Client: The target is a FAS1 domain-containing protein from Ciona intestinalis: MQRILDGDGDFTFFAPSNAAFERIPRHVRNRLFRKRQLLTRVIRFHLISGFSCSDKLQQRSYRHRTHLGGSVFTCPKKRGIFLGRKRKRLRAKVTESDIEASNGVIHAINNLLLPRKFKLLH

The site spans helices, strands and loops, mixing hydrophobic and charged residues. My starting nanobody, numbered sequentially, is: QVKLEESGGGLVQAGGSLRLSCAASGSALSLLIMGWFRQAPGKEREFVADIILLYGIAYYADSVKGRFTIYRDNYKNTVYLQMNSLKPEDTAVYYCNARRLTSPYDYWGQGTQVTVSS

Backbone model:
């Protein structure tokens, strides 16, 4: 039990599904999978601190700081919880929520969020 | 807080095979990457292979590509390195390495010796 008390703290991870990766251009996806540093940065862009279960995310819109830096936004709508890099462009939807992890919660999402710098990849 | 335990090293003739194991322990493990580095006498520690645990995507050093395979046990916090077609140049202490989802800091095992004789 001491390891839980000594851990990194709680997290929420918006995990892109395999389908989310397939929606991006094949050459971009191939570069992400070849370049570990790029994939790791993209993964951390989907990671925020603390437990943000679906009950919380359904109450209002939030701006979340990511472990890569910068922000992602979540917005509850009638059809579910949406998220994106900008408040007015919420390109991803939570498809499966509240997947339990040891020190966190995981939400599957149907689209990949790319940090601003990834436009330089093409 | 995270402890890594390697096993499976030993002495093998050139052309032979070994499988290394690395088990991670700790009650709140949120590991992002696990893999191996190696260090031969008089040389710097070098990357061998790692795997992104969530997606099963593996990365290899050029010197081992096609000969070594890293994979994960989906039911344990354990990764394996299958080393085939071993060469004397592969002789080194192999160290397990892990990095948490929430932290940039690396964790290291104590190492396991692999010796490939001609």
């Amino acid at each position: 039990m001491q390891r839980i008390l000594d851990g990194d703290g709680d997290f929420t991870f918006f995990a892109p599904s395999n389908a989310a990766f397939e929606r991006i251009p094949r050459h971009v996806r191939n570069r992400l999978f070849r370049k570990r540093q790029l994939l790791t940065r993209v993964i951390r862009f989907h990671l925020i601190s603390g437990f943000s279960c679906s009950d919380k995310l359904q109450q209002r819109s939030y701006r979340h700081r990511t472990h890569l830096g910068g922000s992602v936004f979540t917005c509850p709508k009638k059809r579910g919880i949406f998220l994106g890099r900008k408040r007015k462009r919420l390109r991803a939807k939570v498809t499966e929520s509240d997947i339990e992890a040891s020190n966190g919660v995981i939400h599957a999402i149907n689209n990949l969020l790319l940090p601003r710098k990834f436009k330089l990849l093409h | 807080q995270v402890k890594l335990e390697e096993s499976g090293g030993g002495l093998v003739q050139a052309g032979g095979s070994l499988r290394l194991s690395c088990a991670a322990s700790g009650s709140a493990l949120s590991l992002l990457i696990m893999g191996w580095f190696r260090q031969a006498p008089g040389k710097e520690r070098e990357f061998v292979a790692d795997i992104i645990l969530l997606y099963g995507i593996a990365y290899y050093a050029d010197s081992v590509k096609g000969r070594f395979t890293i994979y994960r046990d989906n039911y344990k916090n354990t990764v394996y390195l299958q080393m085939n077609s071993l060469k004397p140049e592969d002789t080194a202490v192999y160290y397990c390495n892990a990095r948490r989802l929430t932290s940039p800091y690396d964790y290291w095992g104590q190492g396991t010796q692999v010796t490939v004789s001609s």

Consultant: Every structure and outcome here is computed, with nothing measured in a lab. Swaps are in the binder, and the residues they touch are the target's.

Client: In CDR1, Ile33 only grazes Arg36 and Thr40. How does binding shift, if at all, with I33G?

Consultant: Predicted binding shifts upward, so this becomes the template, our running best. Gly33 has no steady contact, but binder Arg99 gains a hydrogen bond to Thr40. Removing bulk may let neighbours settle.

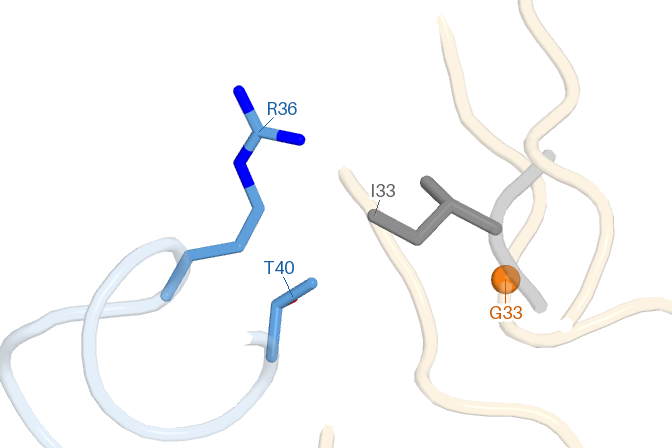
I33G near target Arg36 and Thr40, with the old side chain gray, the new residue orange and the target blue. Only one of the repeated predictions is pictured each time, with dashes for its possible hydrogen bonds; the text goes by what most predictions agree on, which may be fewer bonds.

Client: In CDR3, Leu101 touches Phe11, Phe13 and Leu47, while Thr102 touches Phe11 and His67. How does L101W/T102I alter recognition?

Consultant: Modelled recognition worsens sharply. Ile102 adds Leu47, but Trp101 loses Phe11, as does binder Ser30. Tryptophan may be too bulky here, though neither swap is isolated.

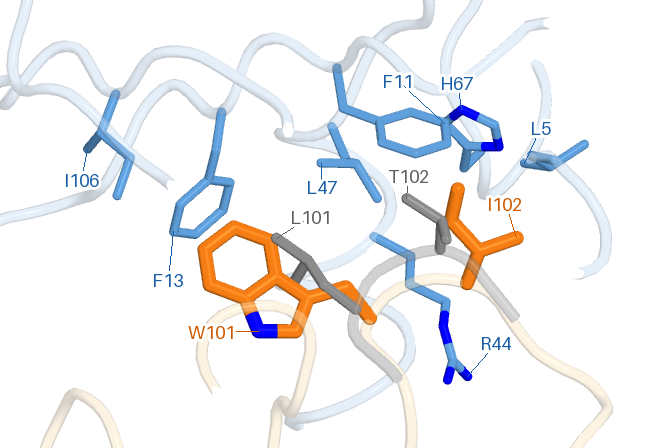
L101W/T102I with target Phe11, Phe13, Leu47 and His67.

Client: Asp50, in CDR2, rests against Arg36, and Leu101 on that hydrophobic patch. Would you expect D50W/L101W to loosen the hold?

Consultant: Yes, the predicted hold loosens greatly. No reliable pose emerges, so crowding by two large rings is only a guess.

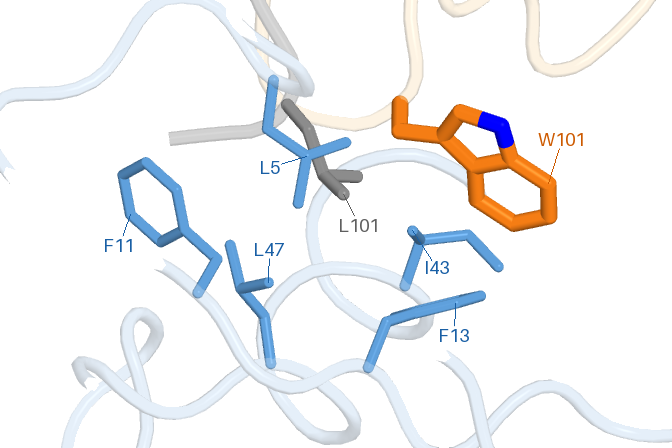
L101W with target Phe11, Phe13 and Leu47.

Client: Ser30 touches Phe11 and hydrogen-bonds to Ser102 and Asn103. Arg99 bonds to Thr40 but sits near positive Arg36. Does S30F/R99E strengthen binding?

Consultant: Yes, computed binding strengthens, and both join the template. Phe30 lies against Phe11, Phe13 and Ile106, while Glu99 forms salt bridges with Arg36 and Arg44. Hydrophobic burial and turning repulsion into attraction could both contribute.

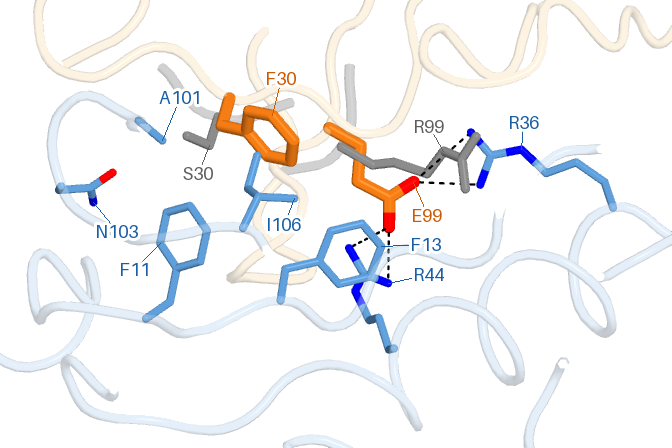
S30F/R99E with target Phe11, Phe13, Arg36, Arg44 and Ile106.

Client: Asp50 now salt-bridges Arg36, and Asp106 in CDR3 has no steady partner. Does D50T/D106K bring stronger binding than the template's?

Consultant: Yes, stronger binding is predicted, and both carry forward. Thr50 touches and hydrogen-bonds to Arg36, while Lys106 stays unpaired. With binder Glu99 already pairing with Arg36, a second acid may be unnecessary, but either swap could be responsible.

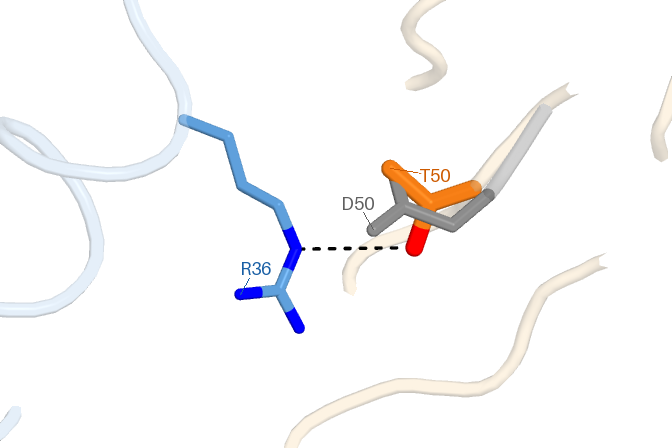
D50T beside target Arg36.

Client: Gly33 brushes Arg36. Thr102 hydrogen-bonds to Asp8 and touches Phe11 and Leu47. How does binding shift with G33Q/T102M?

Consultant: It shifts far downward in the prediction, leaving no trustworthy pose to inspect. Glutamine may refill space that glycine frees.

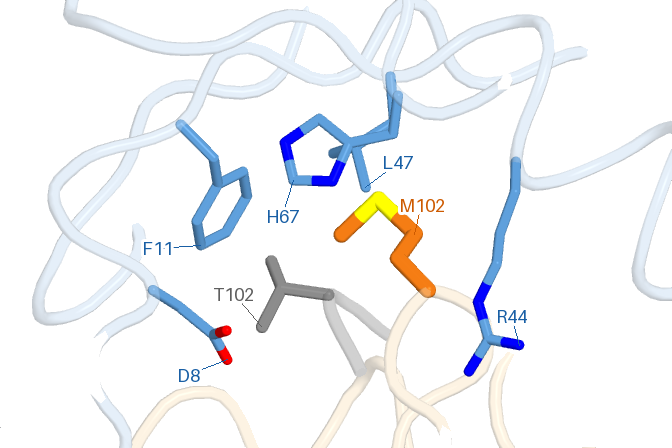
T102M laid onto the earlier design's pose, with target Asp8, Phe11 and Leu47.

Client: Thr50 bonds to Arg36, and Thr102 to Asp8. How does T50Q/T102Y alter recognition?

Consultant: Predicted recognition worsens. Gln50 keeps its bond, but Tyr102 only skims the target, and binder Glu99 loses its Arg36 bridge. The smaller threonines probably fit better.

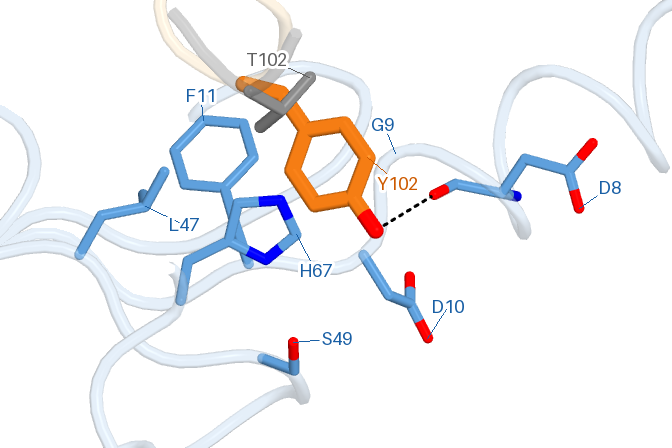
T102Y with target Asp8, Phe11, Leu47 and His67.

Client: Tyr55 in CDR2 hydrogen-bonds to Pro16's backbone and touches Phe21 and Ile43. Leu101 covers Phe11, Phe13 and Leu47. Would Y55Q/L101I loosen the hold?

Consultant: Yes, the modelled hold loosens greatly, and the pose moves. Gln55 keeps only Phe21, while Ile101 trades Phe11 and Leu47 for Ile43. Losing the ring and moving leucine's branch may both spoil the fit.

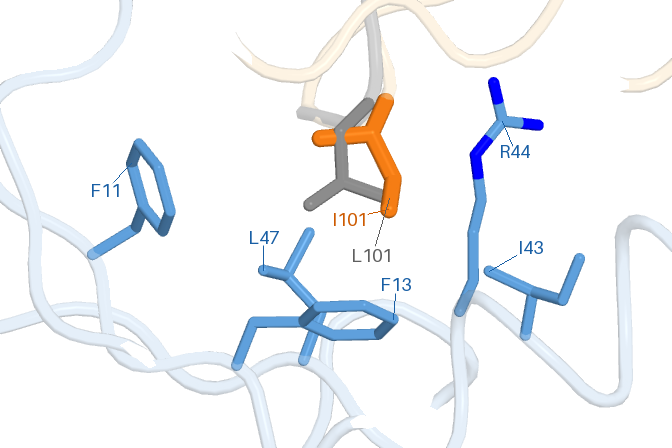
L101I with target Phe11, Phe13, Ile43 and Leu47.

Client: Binder Leu32 sits against Thr40 and Ile43, and Thr102 against Asp8, Phe11 and Leu47. Does L32F/T102A strengthen binding?

Consultant: No, predicted binding gets much weaker. Phe32 finds no new partners, and Ala102 loses Asp8 and Phe11. Alanine's lack of a hydroxyl may matter, as may the added ring's bulk.

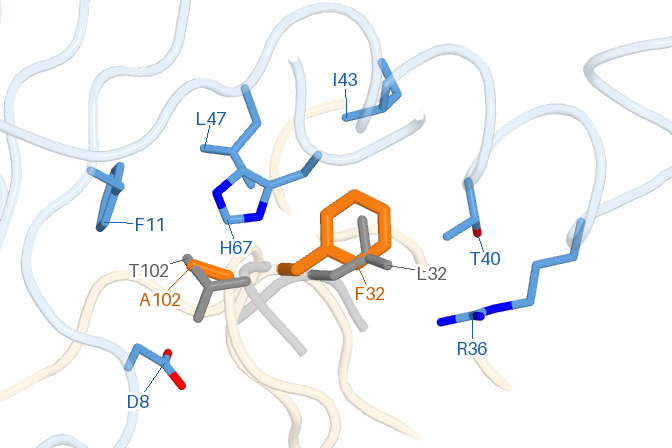
L32F/T102A with target Asp8, Phe11, Thr40 and Ile43.

Client: Leu32 meets Thr40 and Ile43, and Ile52 in CDR2 leans on Arg36. Does L32Q/I52V bind more strongly than the template?

Consultant: No, computed binding weakens greatly. Gln32 hydrogen-bonds to Arg36 and Thr40 but loses Ile43, and Val52 moves to Leu39. New polar bonds apparently don't repay the lost packing.

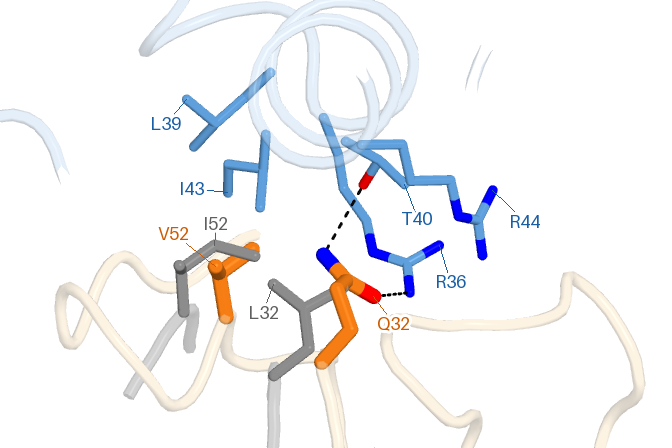
L32Q/I52V with target Arg36, Leu39, Thr40 and Ile43.

Client: Back to the threonines that bond to Arg36 and Asp8: how does binding shift with T50E/T102M?

Consultant: It is predicted to shift downward. Glu50 salt-bridges Arg36, and Met102 touches Phe11, Leu47 and His67 but loses the Asp8 bond. That bond may be what alanine, tyrosine and methionine all fail to replace.

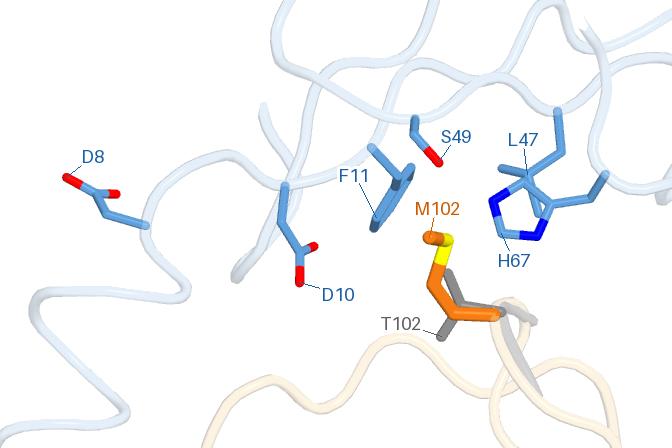
T102M with target Asp8, Phe11, Leu47 and His67.

Client: Arg100 in CDR3 salt-bridges Asp6 and Asp8 and has a backbone bond to Arg44. Leu32 touches Thr40 and Ile43. How does L32F/R100I alter recognition?

Consultant: Modelled recognition worsens sharply. Phe32 keeps leucine's partners, while Ile100 loses both bridges and the backbone bond. Those losses could explain it, but Phe32 appears in another poor round too.

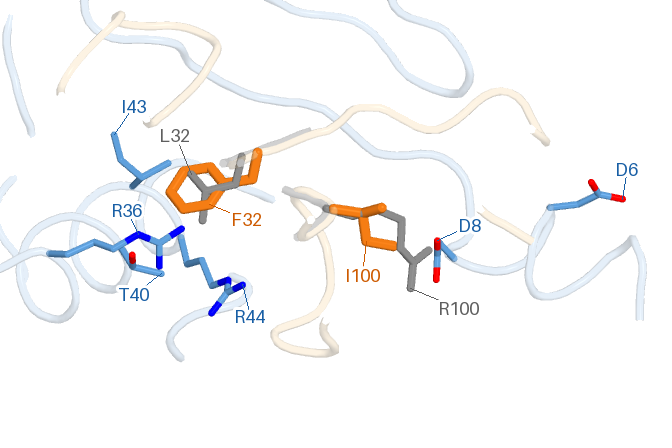
L32F/R100I with target Asp6, Asp8, Thr40, Ile43 and Arg44.

Client: Would R100K alone, replacing that partner of Asp6 and Asp8, loosen the hold?

Consultant: No, the expected hold is about unchanged. Lys100 loses both salt bridges but keeps the backbone bond to Arg44. The bridges seem dispensable, at least while the positive charge remains.

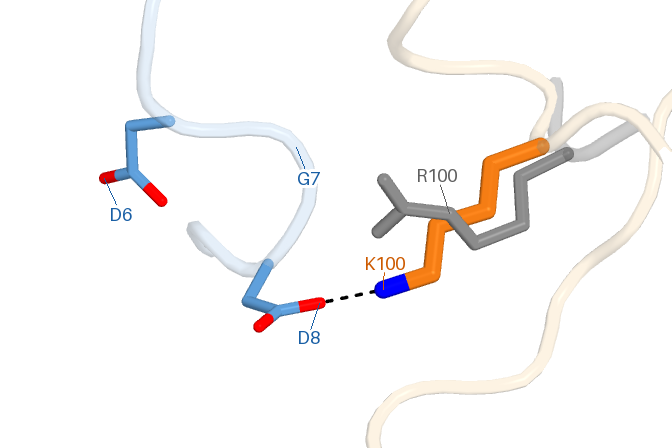
R100K with target Asp6, Gly7 and Asp8.

Client: Ala28 in CDR1 touches Asn103, and Lys106 has no steady contact. Does A28T/K106A strengthen binding?

Consultant: No, predicted binding gets weaker. Neither new residue holds a steady contact, so the cause could be losing Asn103 or losing lysine's charge.

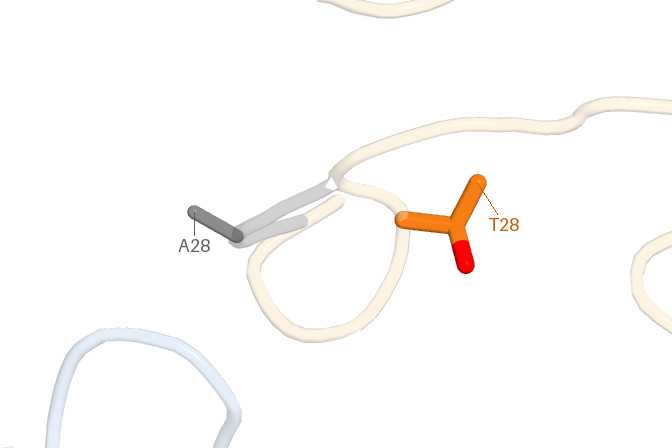
A28T, with the old binder laid onto the new pose and no target residue close enough to draw.

Client: Ser27 has no steady partner, while neighbouring Ala28 meets Asn103. Does S27V/A28T bring stronger binding?

Consultant: No, computed binding roughly matches the template, which stays. Val27 remains unengaged, and Thr28 grazes Ser102 and Asn103. Threonine seems tolerated, pointing to K106A in the previous round, though contacts don't explain why.

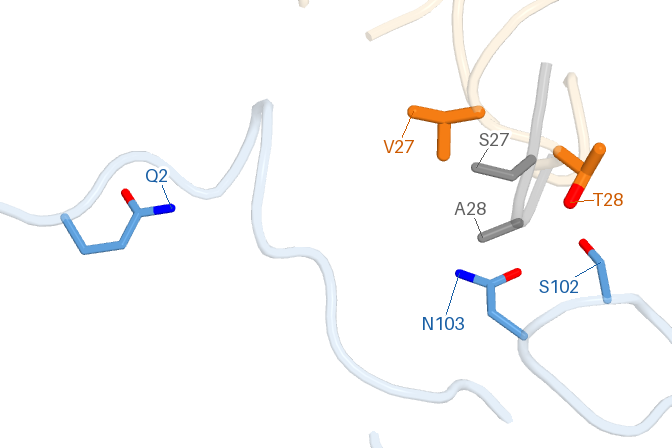
S27V/A28T with target Gln2, Ser102 and Asn103.

Client: Tyr55 holds Pro16, Phe21 and Ile43, and Arg100 pairs with Asp6 and Asp8. How does binding shift with Y55V/R100N?

Consultant: Modelled binding shifts downward. Val55 keeps only Phe21, and Asn100 only the backbone bond to Arg44. Since lysine manages without the bridges, I suspect the missing tyrosine, although asparagine also removes a charge.

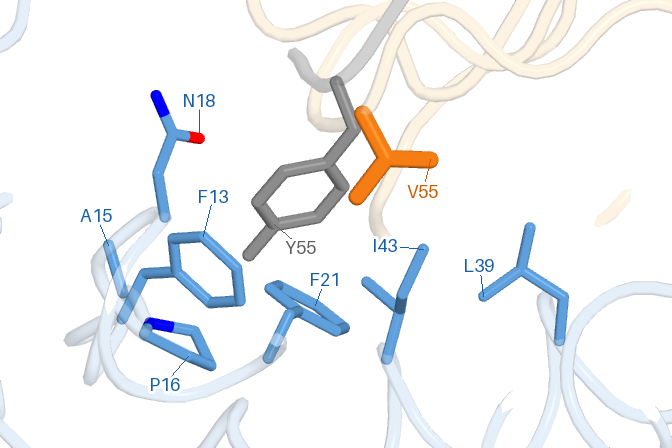
Y55V with target Pro16, Phe21 and Ile43.

Client: Tyr59 in CDR2 hydrogen-bonds to Phe33's backbone and lies along Phe33, Lys35 and Arg36. Ser103 has a backbone bond to Arg44. How does Y59F/S103G alter recognition?

Consultant: Predicted recognition is essentially unchanged, so the template stays. Phe59 loses the hydrogen bond but adds Arg34 and Leu39, and Gly103 keeps the backbone bond. Neither hydroxyl appears essential.

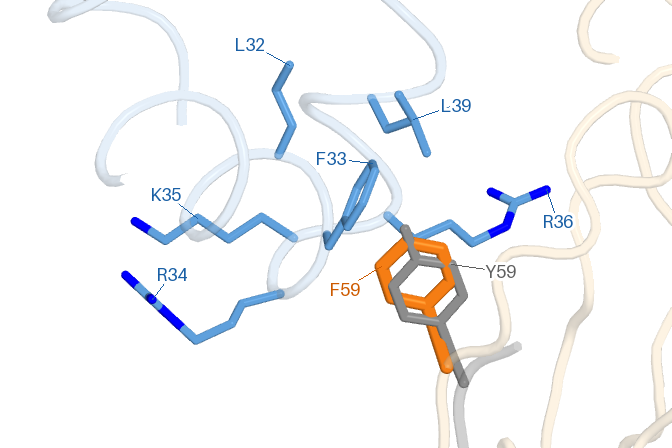
Y59F with target Phe33, Arg34, Lys35, Arg36 and Leu39.

Client: Which design comes out best?

Consultant: The one carrying S30F/I33G/D50T/R99E/D106K, with a confidently modelled interface and far better predicted binding than the start: QVKLEESGGGLVQAGGSLRLSCAASGSALFLLGMGWFRQAPGKEREFVATIILLYGIAYYADSVKGRFTIYRDNYKNTVYLQMNSLKPEDTAVYYCNAERLTSPYKYWGQGTQVTVSS

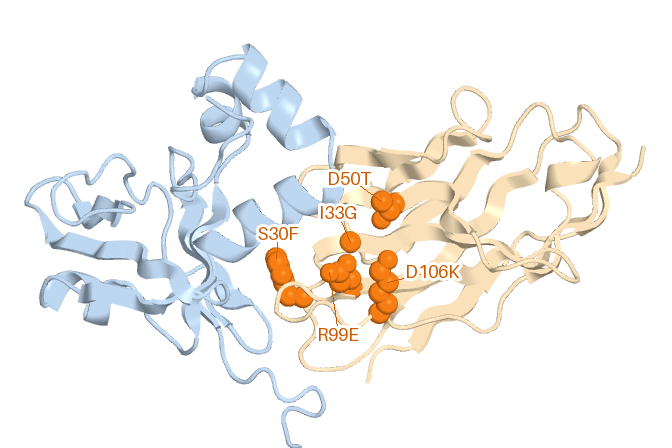
The final complex, target pale blue and binder pale orange, with side chains that differ from the start as orange spheres.

Client: So what does this target want from a binder?

Consultant: The predictions favor well-fitted hydrophobic side chains: binder Phe30 and Leu101 on the patch around target Phe11, Leu32 against Ile43, and Tyr55 reaching Pro16 and Phe21. They favor an acid at binder position 99 facing Arg36 and Arg44, glycine at 33, and small hydrogen-bonding threonines at 50 and 102. Position 100 accepts arginine or lysine, 59 accepts tyrosine or phenylalanine, and lysine at 106 may help.

They argue against tryptophan at 101, bulk at 33, phenylalanine or glutamine at 32, and replacing Tyr55 or Thr102. Most of these lessons come from paired swaps, so each residue's share remains an inference.